The target was the BACK domain of Kelch repeat and BTB domain-containing protein 2 from Pongo abelii: CVRLLSFADLFSCEELKQSAKRMVEHKFTAVYHQDAFMQLSHDLLIDILSSDNLNVEKEETVREAAMLWLEYNTESRSQYLSSVLSQIRIDALSEVT

The starting antibody Fv, numbered sequentially along each chain, was: VH: EVQLVESGGGLVQPGGSLRLSCAASGFTISLYKMHWVRQAPGKGLEWVGLINTLRGKIIYDPKFQDRATISADNSKNTAYLQMNSLRAEDTAVYYCARSFRNYFDYWGQGTLVTVSS VL: DIQMTQSPSSLSASVGDRVTITCRASRDILDSLNWYQQKPGKAPKVLIYYADNLVEGVPSRFSGSGSGTDYTLTISSLQPEDFATYYCLQYYSDVYTFGQGTKVEIK

Folding the sequences together gives this model.
């Protein structure tokens, strides 16, 4: 579903894009490790990480996904550090002690 | 501890306005979605709308969009609901609630608004 | 807008009975549905999120099931404290919609 989301966005297929986005959100914990996830554009990544429909049990999963995406191509993606990390709800992290 | 306290309810004349406050403590409202939900006496729950200050997004149920305004003041950690042109059917207990992603995990106690002449 | 139709509107049951409440959405909502319990004079509380995930601290006699447009809340062995009104809520769309509620009365 991640590859389909990127395809729908590239070709401006809004109805397909919304359906694919909901599928990514629903299966988030199964898909954020995939190479197709690492290929997401910055805009699509932000759209997913900020979603209220993101099916996660803990915010640590969102933090991990954000870091994996940023680290996949540090040279080109370091410019996005602030915007991506701002999507993580810091006060919901259980490991902050 | 997380706490939400609604205030500003009471008796209002038809055609009047209400302005409700939802004071939050134990968390920062800018990191969550804040919702307004109402319930007329003996009736079901009715979602009014939400504010997500992190994304700059406010969404209303279309039934209320022409006369409701949801806002927040992050410096006061408080969300607000204003409704104009009140009618008898707007009599309800008004709740605020926060959501962390999927569901409403904390609710206020509610504040009663009665619209009568 | 997504409409949620809850059935039944009310029911009476005995302690120990299996109780089933259904919600039907006007379109596929991809499991984006919660179940809430409300006791008289109190704010609602969440039982189930994403159709079938039991919230921590909620008794295991509660379960959710369904997909697409049809969703079910089941109470496997009704207890006296389960006397309440139950609501489904869809959040697939930006506009959230509650079902009209199901009042469960103990015989």
């Amino acid at each position: 579903c991640v590859r389909l989301l990127s395809f729908a966005d590239l070709f401006s297929c809004e109805e397909l894009k919304q359906s694919a986005k909901r599928m990514v959100e629903h299966k988030f914990t199964a898909v954020y490790h995939q190479d197709a996830f690492m290929q997401l554009s910055h805009d699509l990544l932000i759209d997913i990480l900020s979603s209220d429909n993101l099916n996660v049990e803990k915010e640590e999963t969102v933090r991990e996904a954000a870091m994996l995406w940023l680290e996949y191509n540090t040279e080109s993606r370091s410019q996005y550090l602030s915007s991506v990390l701002s999507q993580i709800r810091i006060d919901a992290l259980s490991e902050v002690t | 501890e997380v706490q939400l306290v609604e205030s500003g309810g009471g008796l209002v004349q038809p055609g009047g306005s209400l302005r409700l406050s939802c004071a939050a403590s134990g968390f920062t409202i800018s990191l969550y979605k804040m919702h307004w939900v109402r319930q007329a006496p003996g009736k079901g729950l009715e979602w009014v709308g939400l504010i997500n200050t992190l994304r700059g997004k406010i969404i209303y149920d279309p039934k209320f969009q022409d006369r409701a305004t949801i806002s927040a003041d992050n410096s006061k950690n408080t969300a607000y609901l204003q409704m104009n042109s009140l009618r008898a059917e707007d009599t309800a207990v008004y709740y605020c609630a926060r959501s962390f992603r999927n569901y409403f995990d904390y609710w206020g106690q509610g504040t009663l608004v009665t619209v009568s002449s | 807008d997504i409409q949620m139709t809850q059935s039944p509107s009310s029911l009476s049951a005995s302690v120990g009975d299996r109780v089933t409440i259904t919600c039907r959405a006007s379109r596929d909502i991809l499991d984006s549905l919660n179940w809430y319990q409300q006791k008289p004079g109190k704010a609602p509380k969440v039982l189930i999120y994403y159709a079938d995930n039991l919230v921590e601290g909620v008794p295991s006699r509660f379960s959710g099931s369904g997909s697409g447009t049809d969703y079910t809340l089941t109470i496997s062995s009704l207890q006296p404290e389960d006397f309440a009104t139950y609501y489904c809520l869809q959040y697939y769309s930006d506009v959230y919609t509650f079902g009209q509620g199901t009042k469960v009365e103990i015989k």

Every structure and effect reported here came from prediction, not measurement.

Round 1 tested light p.Tyr49Gln, at a framework tyrosine that only grazed target Glu57. Predicted affinity fell, and the starting design remained the baseline. The variant could not be placed reliably on the target, so its contacts offered no explanation.

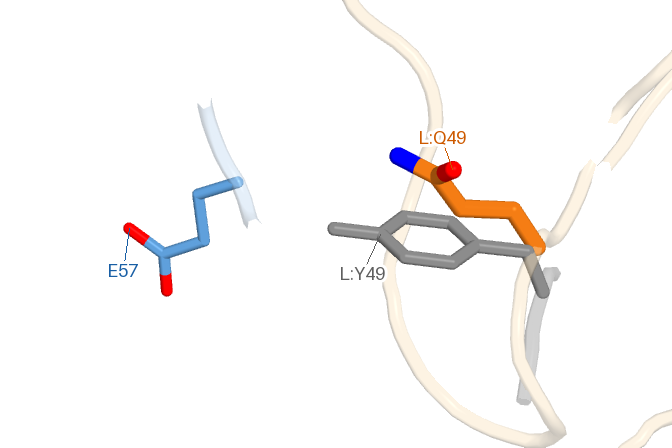
Light p.Tyr49Gln near target Glu57, with the old side chain gray, the new one orange and the target blue. Here and below, any dashes link polar atoms that lie close in one sampled model; the text counts only contacts that most of the models share.

Round 2 made heavy p.Lys33Arg in CDR-H1, where the lysine lay against target Asp52 and formed a salt bridge with it. The modelled interface improved, and this became the baseline. Arginine kept both interactions, while heavy Arg101 gained a main-chain hydrogen bond with target Asn53. The broader guanidinium group may have seated this target loop better.

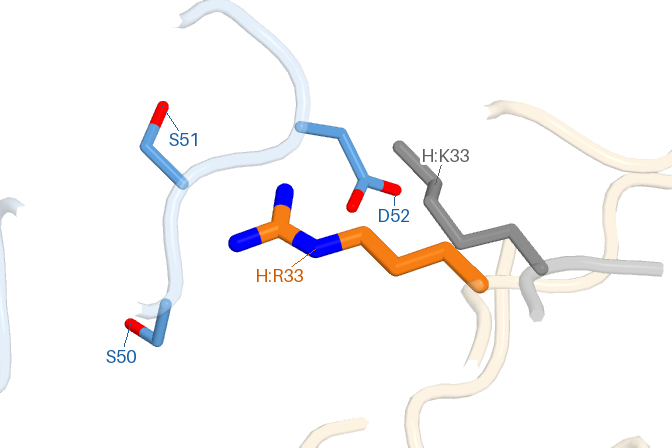
Heavy p.Lys33Arg with target Ser50, Ser51 and Asp52.

In round 3, light p.Tyr91Lys replaced a CDR-L3 ring resting on target Asn53. The edit was predicted to stabilize the complex and was carried forward. Lysine still lay against Asn53, bonded to it through its own main chain, and hydrogen-bonded to the backbone of target Asp52. Heavy Arg33 meanwhile traded its salt bridge for a bond to the target Ser50 backbone. A flexible donor probably suited the loop's exposed carbonyls.

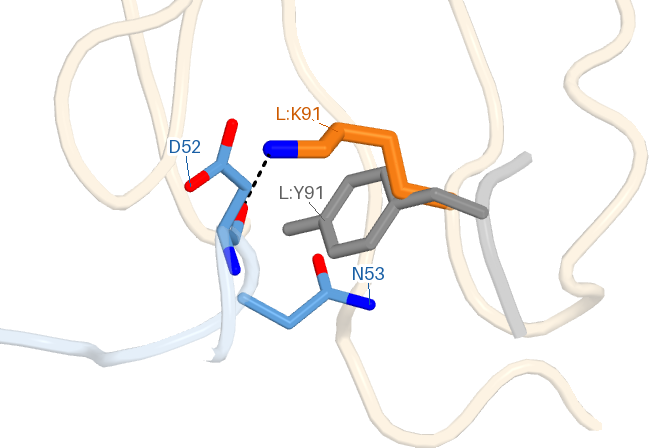
Light p.Tyr91Lys with target Asp52 and Asn53.

Round 4 combined light p.Leu30Tyr + p.Tyr50Phe. Leu30, in CDR-L1, skimmed the target helix at Ser19, Arg22, Met23 and His26. Tyr50, in CDR-L2, covered target His26, Asn53 and Asn55 and hydrogen-bonded to the Asn53 backbone. The modelled interface deteriorated, and both edits were dropped. Tyr30 leaned on target Ser19 and Met23, while Phe50 kept the packing and reached target Glu25 but lost the hydrogen bond. The missing hydroxyl was a plausible cost, though either edit could have been responsible.

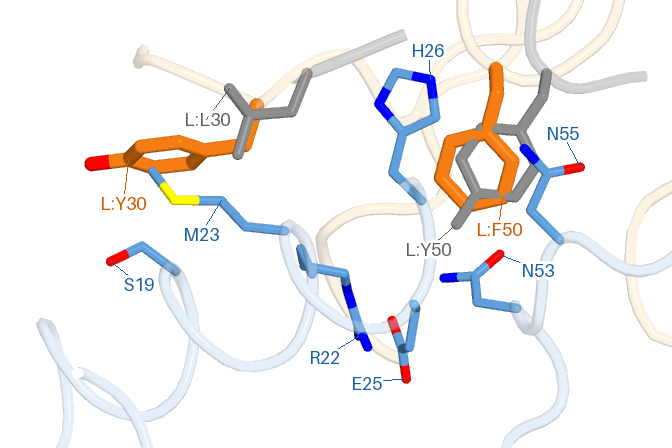
Light p.Leu30Tyr + p.Tyr50Phe with target Ser19, Met23, His26, Asn53 and Asn55.

Round 5 brought together heavy p.Leu54Trp + light p.Leu30Asn + light p.Asp31Lys. Heavy Leu54, in CDR-H2, brushed target Ser86 and Gln87, light Leu30 skimmed the helix, and light Asp31 sat against target His26. Predicted affinity fell sharply, leaving the baseline unchanged. Trp54 met target Arg89 and Asn30 engaged target Ser19 and Arg22, but Lys31 scarcely reached His26. Heavy Arg101 also lost contacts with target Leu54 and Arg89, suggesting a disturbance beyond the edited sites.

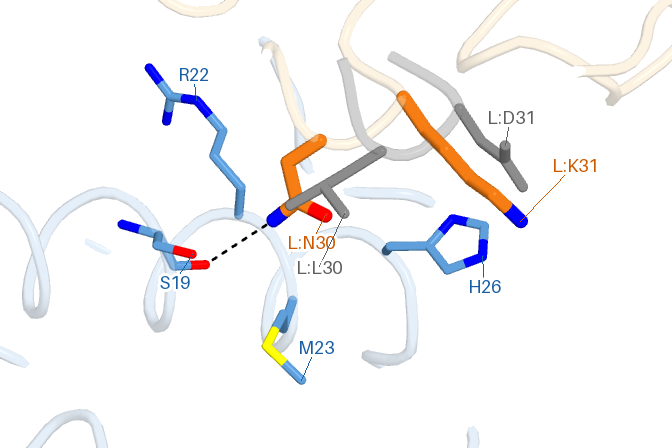
Light p.Leu30Asn + p.Asp31Lys with target Ser19, Arg22, Met23 and His26.

Round 6 paired light p.Tyr50Lys + p.Ser93Val, changing the ring spanning target His26, Asn53 and Asn55 and a CDR-L3 serine at the fringe of target Gln18 and Arg22. The pair was predicted to destabilize the complex and was discarded. Val93 lay against Arg22, but Lys50 held only Asn55, by packing and a hydrogen bond. A narrow side chain probably could not replace the ring's coverage.

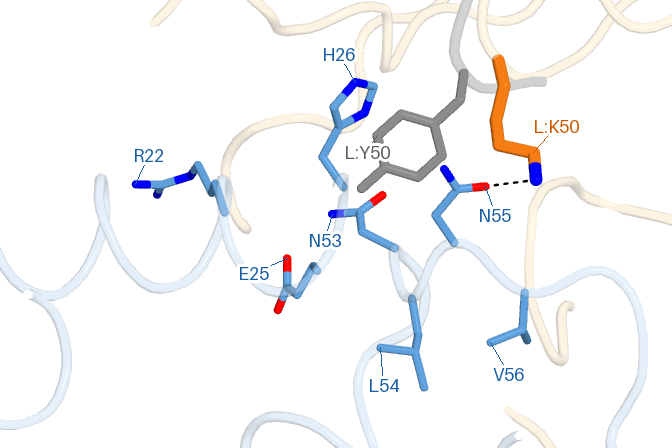
Light p.Tyr50Lys with target His26, Asn53 and Asn55.

Round 7 tried light p.Leu30Phe alone, at the leucine loosely facing the target helix from Ser19 to His26. Predicted affinity fell, so leucine stayed. The ring settled on target Ser19, while hydrogen bonds were lost between heavy Leu31 and target Arg89, heavy Ser99 and target Asp52, and light Asn53 and target Asn55. Extra bulk at this edge may have shifted the whole antibody.

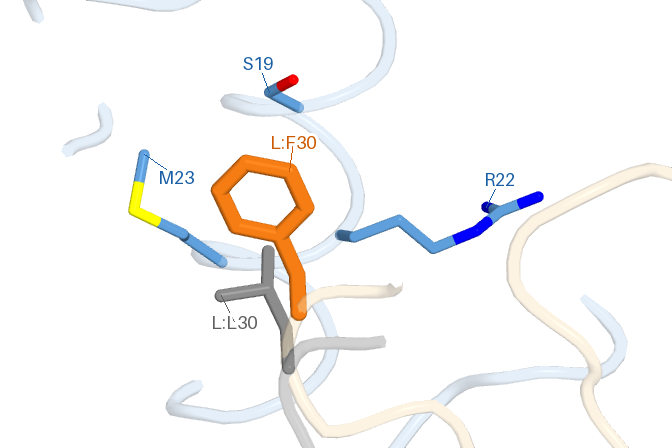
Light p.Leu30Phe with target Ser19, Arg22 and Met23.

Round 8 joined heavy p.Tyr32Phe + light p.Ser32Asn. The CDR-H1 tyrosine lay on target Arg89 and Asp91 and hydrogen-bonded to the latter, while the CDR-L1 serine hardly reached target Arg22. The modelled interface improved, and both edits entered the baseline. Phe32 retained only Arg89, but Asn32 gained a hydrogen bond to target Asn53, and heavy Arg33 recovered its salt bridge with target Asp52. The longer amide's reach was an attractive explanation, although it was not tested alone.

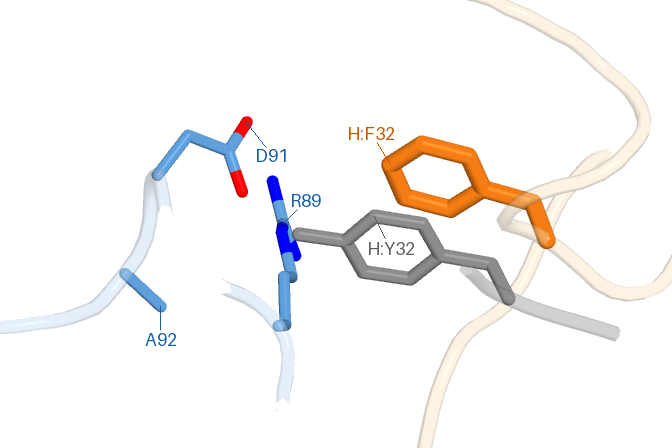
Heavy p.Tyr32Phe with target Arg89, Asp91 and Ala92.

In round 9, light p.Leu30Glu altered a leucine that now rested on target Arg22. This was predicted to destabilize the complex severely and was rejected. Glutamate made no salt bridge, only glancing contact with Arg22 and target His26, and neighbouring light Asp31 lost its hydrogen bond to His26. Giving up nonpolar contact for an unpaired charge was probably costly.

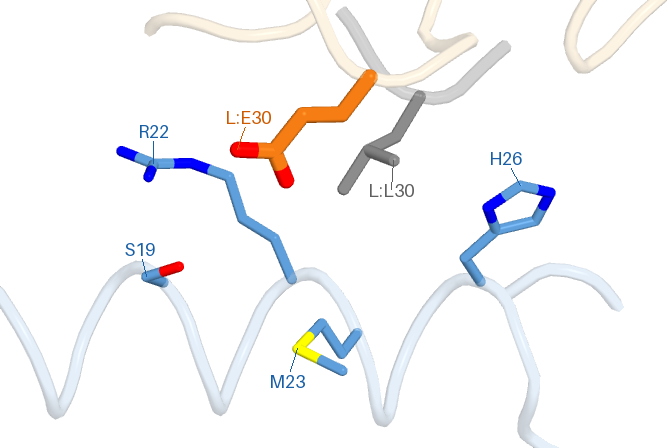
Light p.Leu30Glu with target Ser19, Arg22, Met23 and His26.

Round 10 combined heavy p.Ile29Leu + heavy p.Phe32Tyr + light p.Tyr96Arg. Ile29 had no persistent target contact, Phe32 lay on target Arg89, and Tyr96 in CDR-L3 grazed target Asp52. Predicted affinity was essentially unchanged, and the baseline stood. Leu29 still made no lasting contact, Tyr32 added a hydrogen bond to Arg89, and Arg96 formed a salt bridge with Asp52. These new polar contacts brought no evident net benefit.

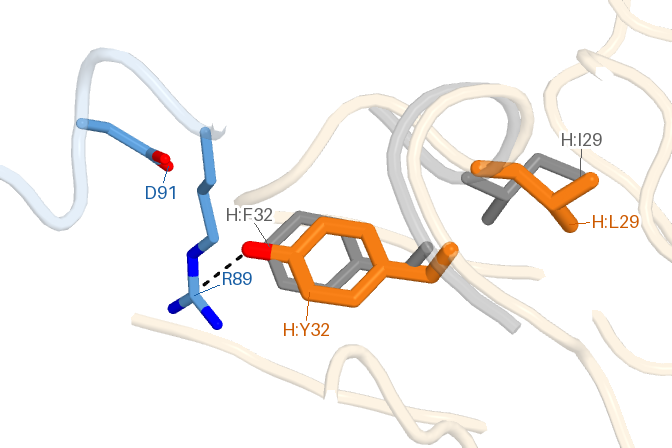
Heavy p.Ile29Leu + p.Phe32Tyr with target Arg89 and Asp91.

Round 11 isolated light p.Tyr96Arg, at the tyrosine just touching target Asp52. The modelled interface again held level, and the edit was not kept. The salt bridge reappeared, but heavy Arg33 already paired with this aspartate, so another cation may only have repaid the cost of shedding its water.

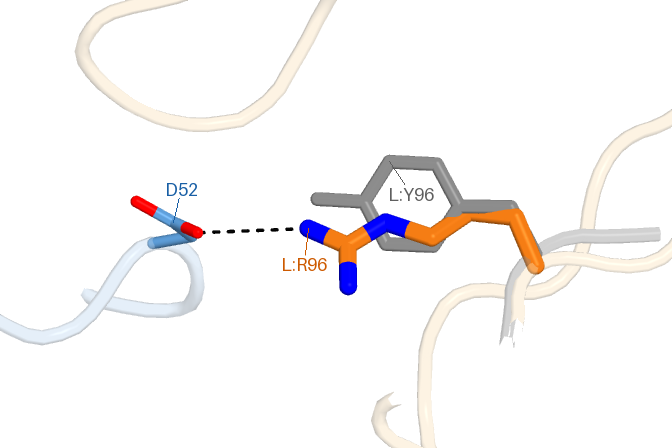
Light p.Tyr96Arg with target Asp52.

Round 12 tested heavy p.Arg55Tyr + light p.Tyr50His. Arg55, in CDR-H2, made a salt bridge with target Asp47 and a hydrogen bond with target Ser50, while Tyr50 spanned target His26, Asn53 and Asn55. Predicted affinity dropped, and neither edit was retained. Tyr55 bonded to target Gln87 instead, and the smaller His50 touched only Asn55. Both sites had surrendered established contacts, and either loss could have mattered.

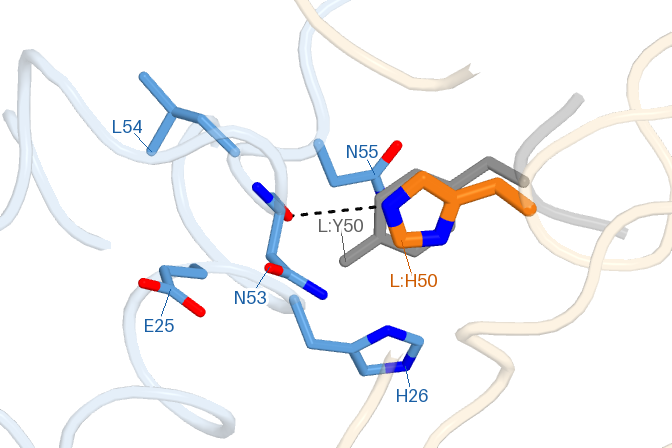
Light p.Tyr50His with target His26, Asn53 and Asn55.

Round 13 made heavy p.Phe32Tyr + p.Arg33Met + p.Asn52Tyr. Phe32 lay on target Arg89, Arg33 held target Asp52 by a salt bridge and the target Ser50 backbone by a hydrogen bond, and Asn52 in CDR-H2 had no steady partner. Together the edits were predicted to stabilize the complex, and they became the baseline. Tyr32 regained its packing and hydrogen bond with target Asp91, Met33 lay against Asp52, and Tyr52 covered Ser50. Added packing may have outweighed the lost polar bonds, although no single edit could be credited.

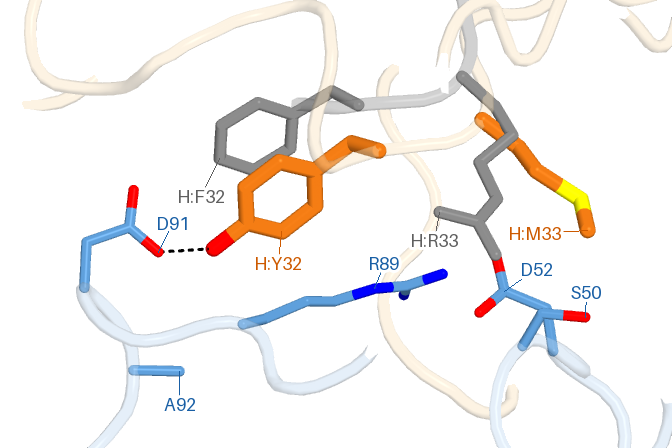
Heavy p.Phe32Tyr + p.Arg33Met with target Ser50, Asp52, Arg89 and Asp91.

Round 14 paired light p.Tyr50Trp + p.Tyr92Leu. Tyr50 still spanned target His26, Asn53 and Asn55, while Tyr92 in CDR-L3 lay along target Gln18 and Arg22, bonding to both through its main chain. The modelled interface deteriorated markedly, and the baseline was kept. Trp50 preserved the packing and the bond to the Asn53 backbone, but Leu92 merely rested on Arg22, and light Asp94 lost its salt bridge to that arginine. This pointed to a loosened hold on the helix, without clearing the bulkier indole.

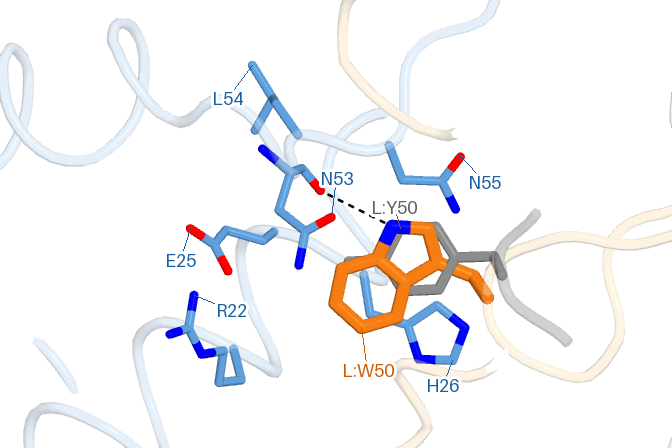
Light p.Tyr50Trp with target Arg22, Glu25, His26, Asn53 and Asn55.

Round 15 combined heavy p.Phe27Tyr + light p.Lys91Trp. The CDR-H1 phenylalanine brushed target Asp91, and the lysine hydrogen-bonded with target Asp52 and Asn53. Predicted affinity fell steeply, and the pair was set aside. No dependable binding geometry emerged, though round 3 suggested that losing the lysine contributed.

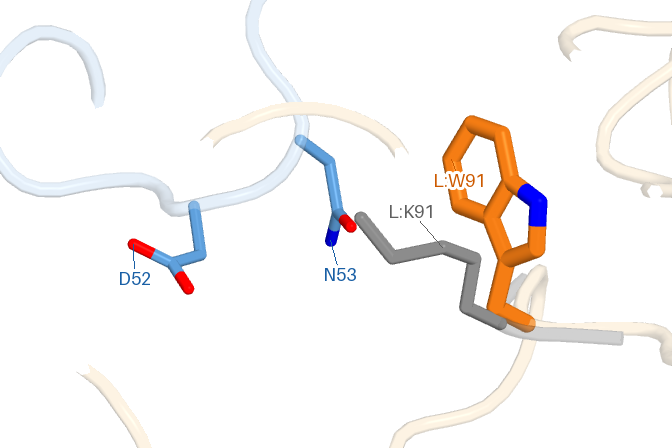
Light p.Lys91Trp with target Asp52 and Asn53.

Round 16 introduced heavy p.Asn102Asp + light p.Leu30Met + light p.Tyr50Ile. Asn102, in CDR-H3, hydrogen-bonded to the backbone of target Leu54 and Val56, Leu30 again skimmed the helix, and Tyr50 held its usual patch around target Asn53. The set was predicted to destabilize the complex and was dropped. Met30 lay on target Ser19, Arg22 and Met23, but Ile50 reached only target Asn55, and Asp102 kept just a main-chain bond with target Asp52. Aspartate lacks the amide donor that probably suited the target backbone, one of several possible costs.

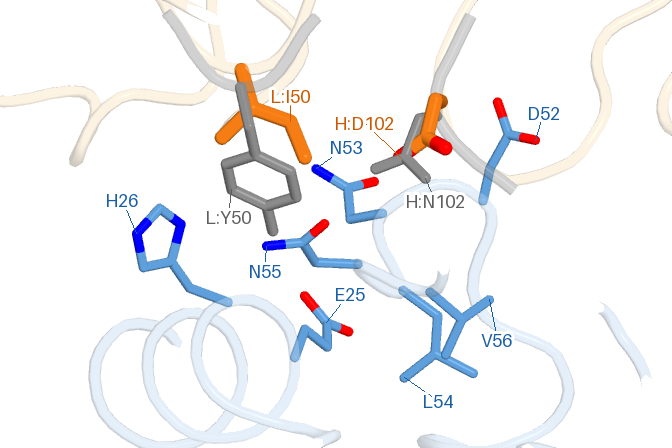
Heavy p.Asn102Asp + light p.Tyr50Ile with target Asp52, Asn53, Leu54, Asn55 and Val56.

Round 17 tested heavy p.Leu31Asn + light p.Lys91Tyr. Leu31, in CDR-H1, bonded through its main chain to target Arg89, while Lys91 engaged target Asp52 and Asn53. Predicted affinity fell heavily, so the baseline remained. The model found no trustworthy placement. Undoing the round 3 gain probably hurt, but earlier designs had tolerated light Tyr91, so the heavy edit or the changed surroundings may have contributed.

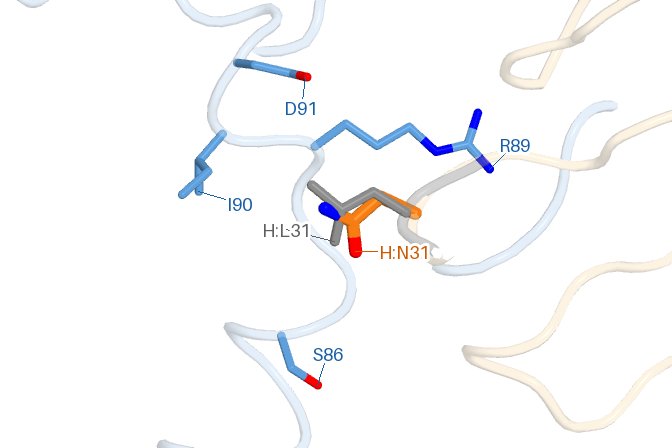
Heavy p.Leu31Asn, laid onto the earlier design's pose, with target Ser86, Arg89, Ile90 and Asp91.

Round 18 combined heavy p.Tyr52Thr + light p.Asn32Asp + light p.Ser93Gln. Tyr52 covered target Ser50, Asn32 hydrogen-bonded to target Asn53, and Ser93 grazed target Gln18 and Arg22. The modelled interface deteriorated greatly, and the edits were rejected. Thr52 hardly reached target Asp52, Asp32 lost the hydrogen bond, and Gln93 found no stable partner. Heavy Tyr32 also lost its packing on target Arg89 and its bond to target Asp91, suggesting that several supports had weakened together.

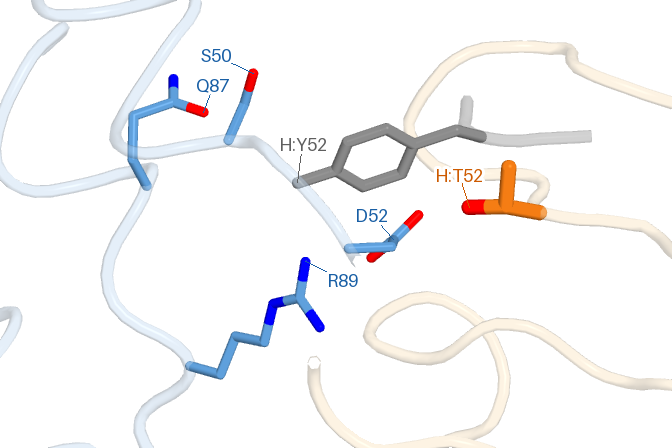
Heavy p.Tyr52Thr with target Ser50, Asp52, Gln87 and Arg89.

The best design was the round 13 baseline, with a confidently modelled interface and far higher predicted affinity than the start. Its net edits were heavy p.Lys33Met + p.Asn52Tyr and light p.Ser32Asn + p.Tyr91Lys, giving: VH: EVQLVESGGGLVQPGGSLRLSCAASGFTISLYMMHWVRQAPGKGLEWVGLIYTLRGKIIYDPKFQDRATISADNSKNTAYLQMNSLRAEDTAVYYCARSFRNYFDYWGQGTLVTVSS VL: DIQMTQSPSSLSASVGDRVTITCRASRDILDNLNWYQQKPGKAPKVLIYYADNLVEGVPSRFSGSGSGTDYTLTISSLQPEDFATYYCLQKYSDVYTFGQGTKVEIK

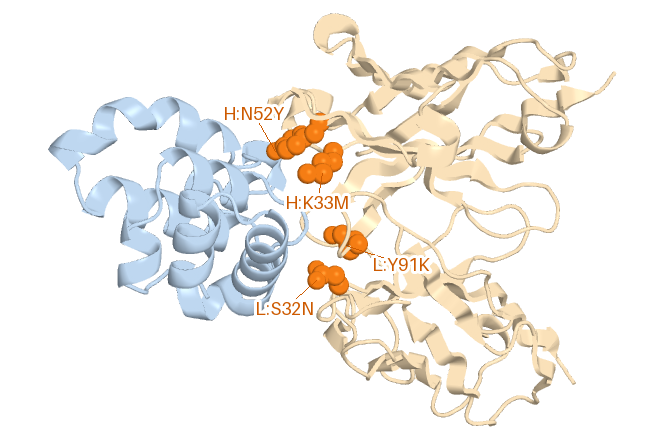
The whole final complex, target pale blue and binder pale orange, with side chains that differ from the start as orange spheres.

The predictions favored a binder that supplied hydrogen-bond donors to the target loop from Ser51 to Val56. Heavy Arg101 and Asn102 and light Asn32, Tyr50 and Lys91 did this, with Arg101 also pairing with target Glu59. Lysine at light 91 was supported by a single edit, whereas the never-edited Arg101 was supported by its contacts alone. Target Asp52 did not require a salt bridge, since methionine served at heavy 33 and arginine at light 96 added nothing evident.

Around that loop, the models favored aromatic packing: heavy Tyr52 on target Ser50, heavy Tyr32 and Phe100 around target Arg89, light Tyr92 along target Gln18 and Arg22, and light Tyr50 across target His26, Asn53 and Asn55. Every replacement of light Tyr50 fared worse, although always alongside other edits. The predictions argued against phenylalanine or glutamate in place of light Leu30, against glutamine at framework light Tyr49 and, more tentatively, against turning the loop-facing asparagines into aspartates.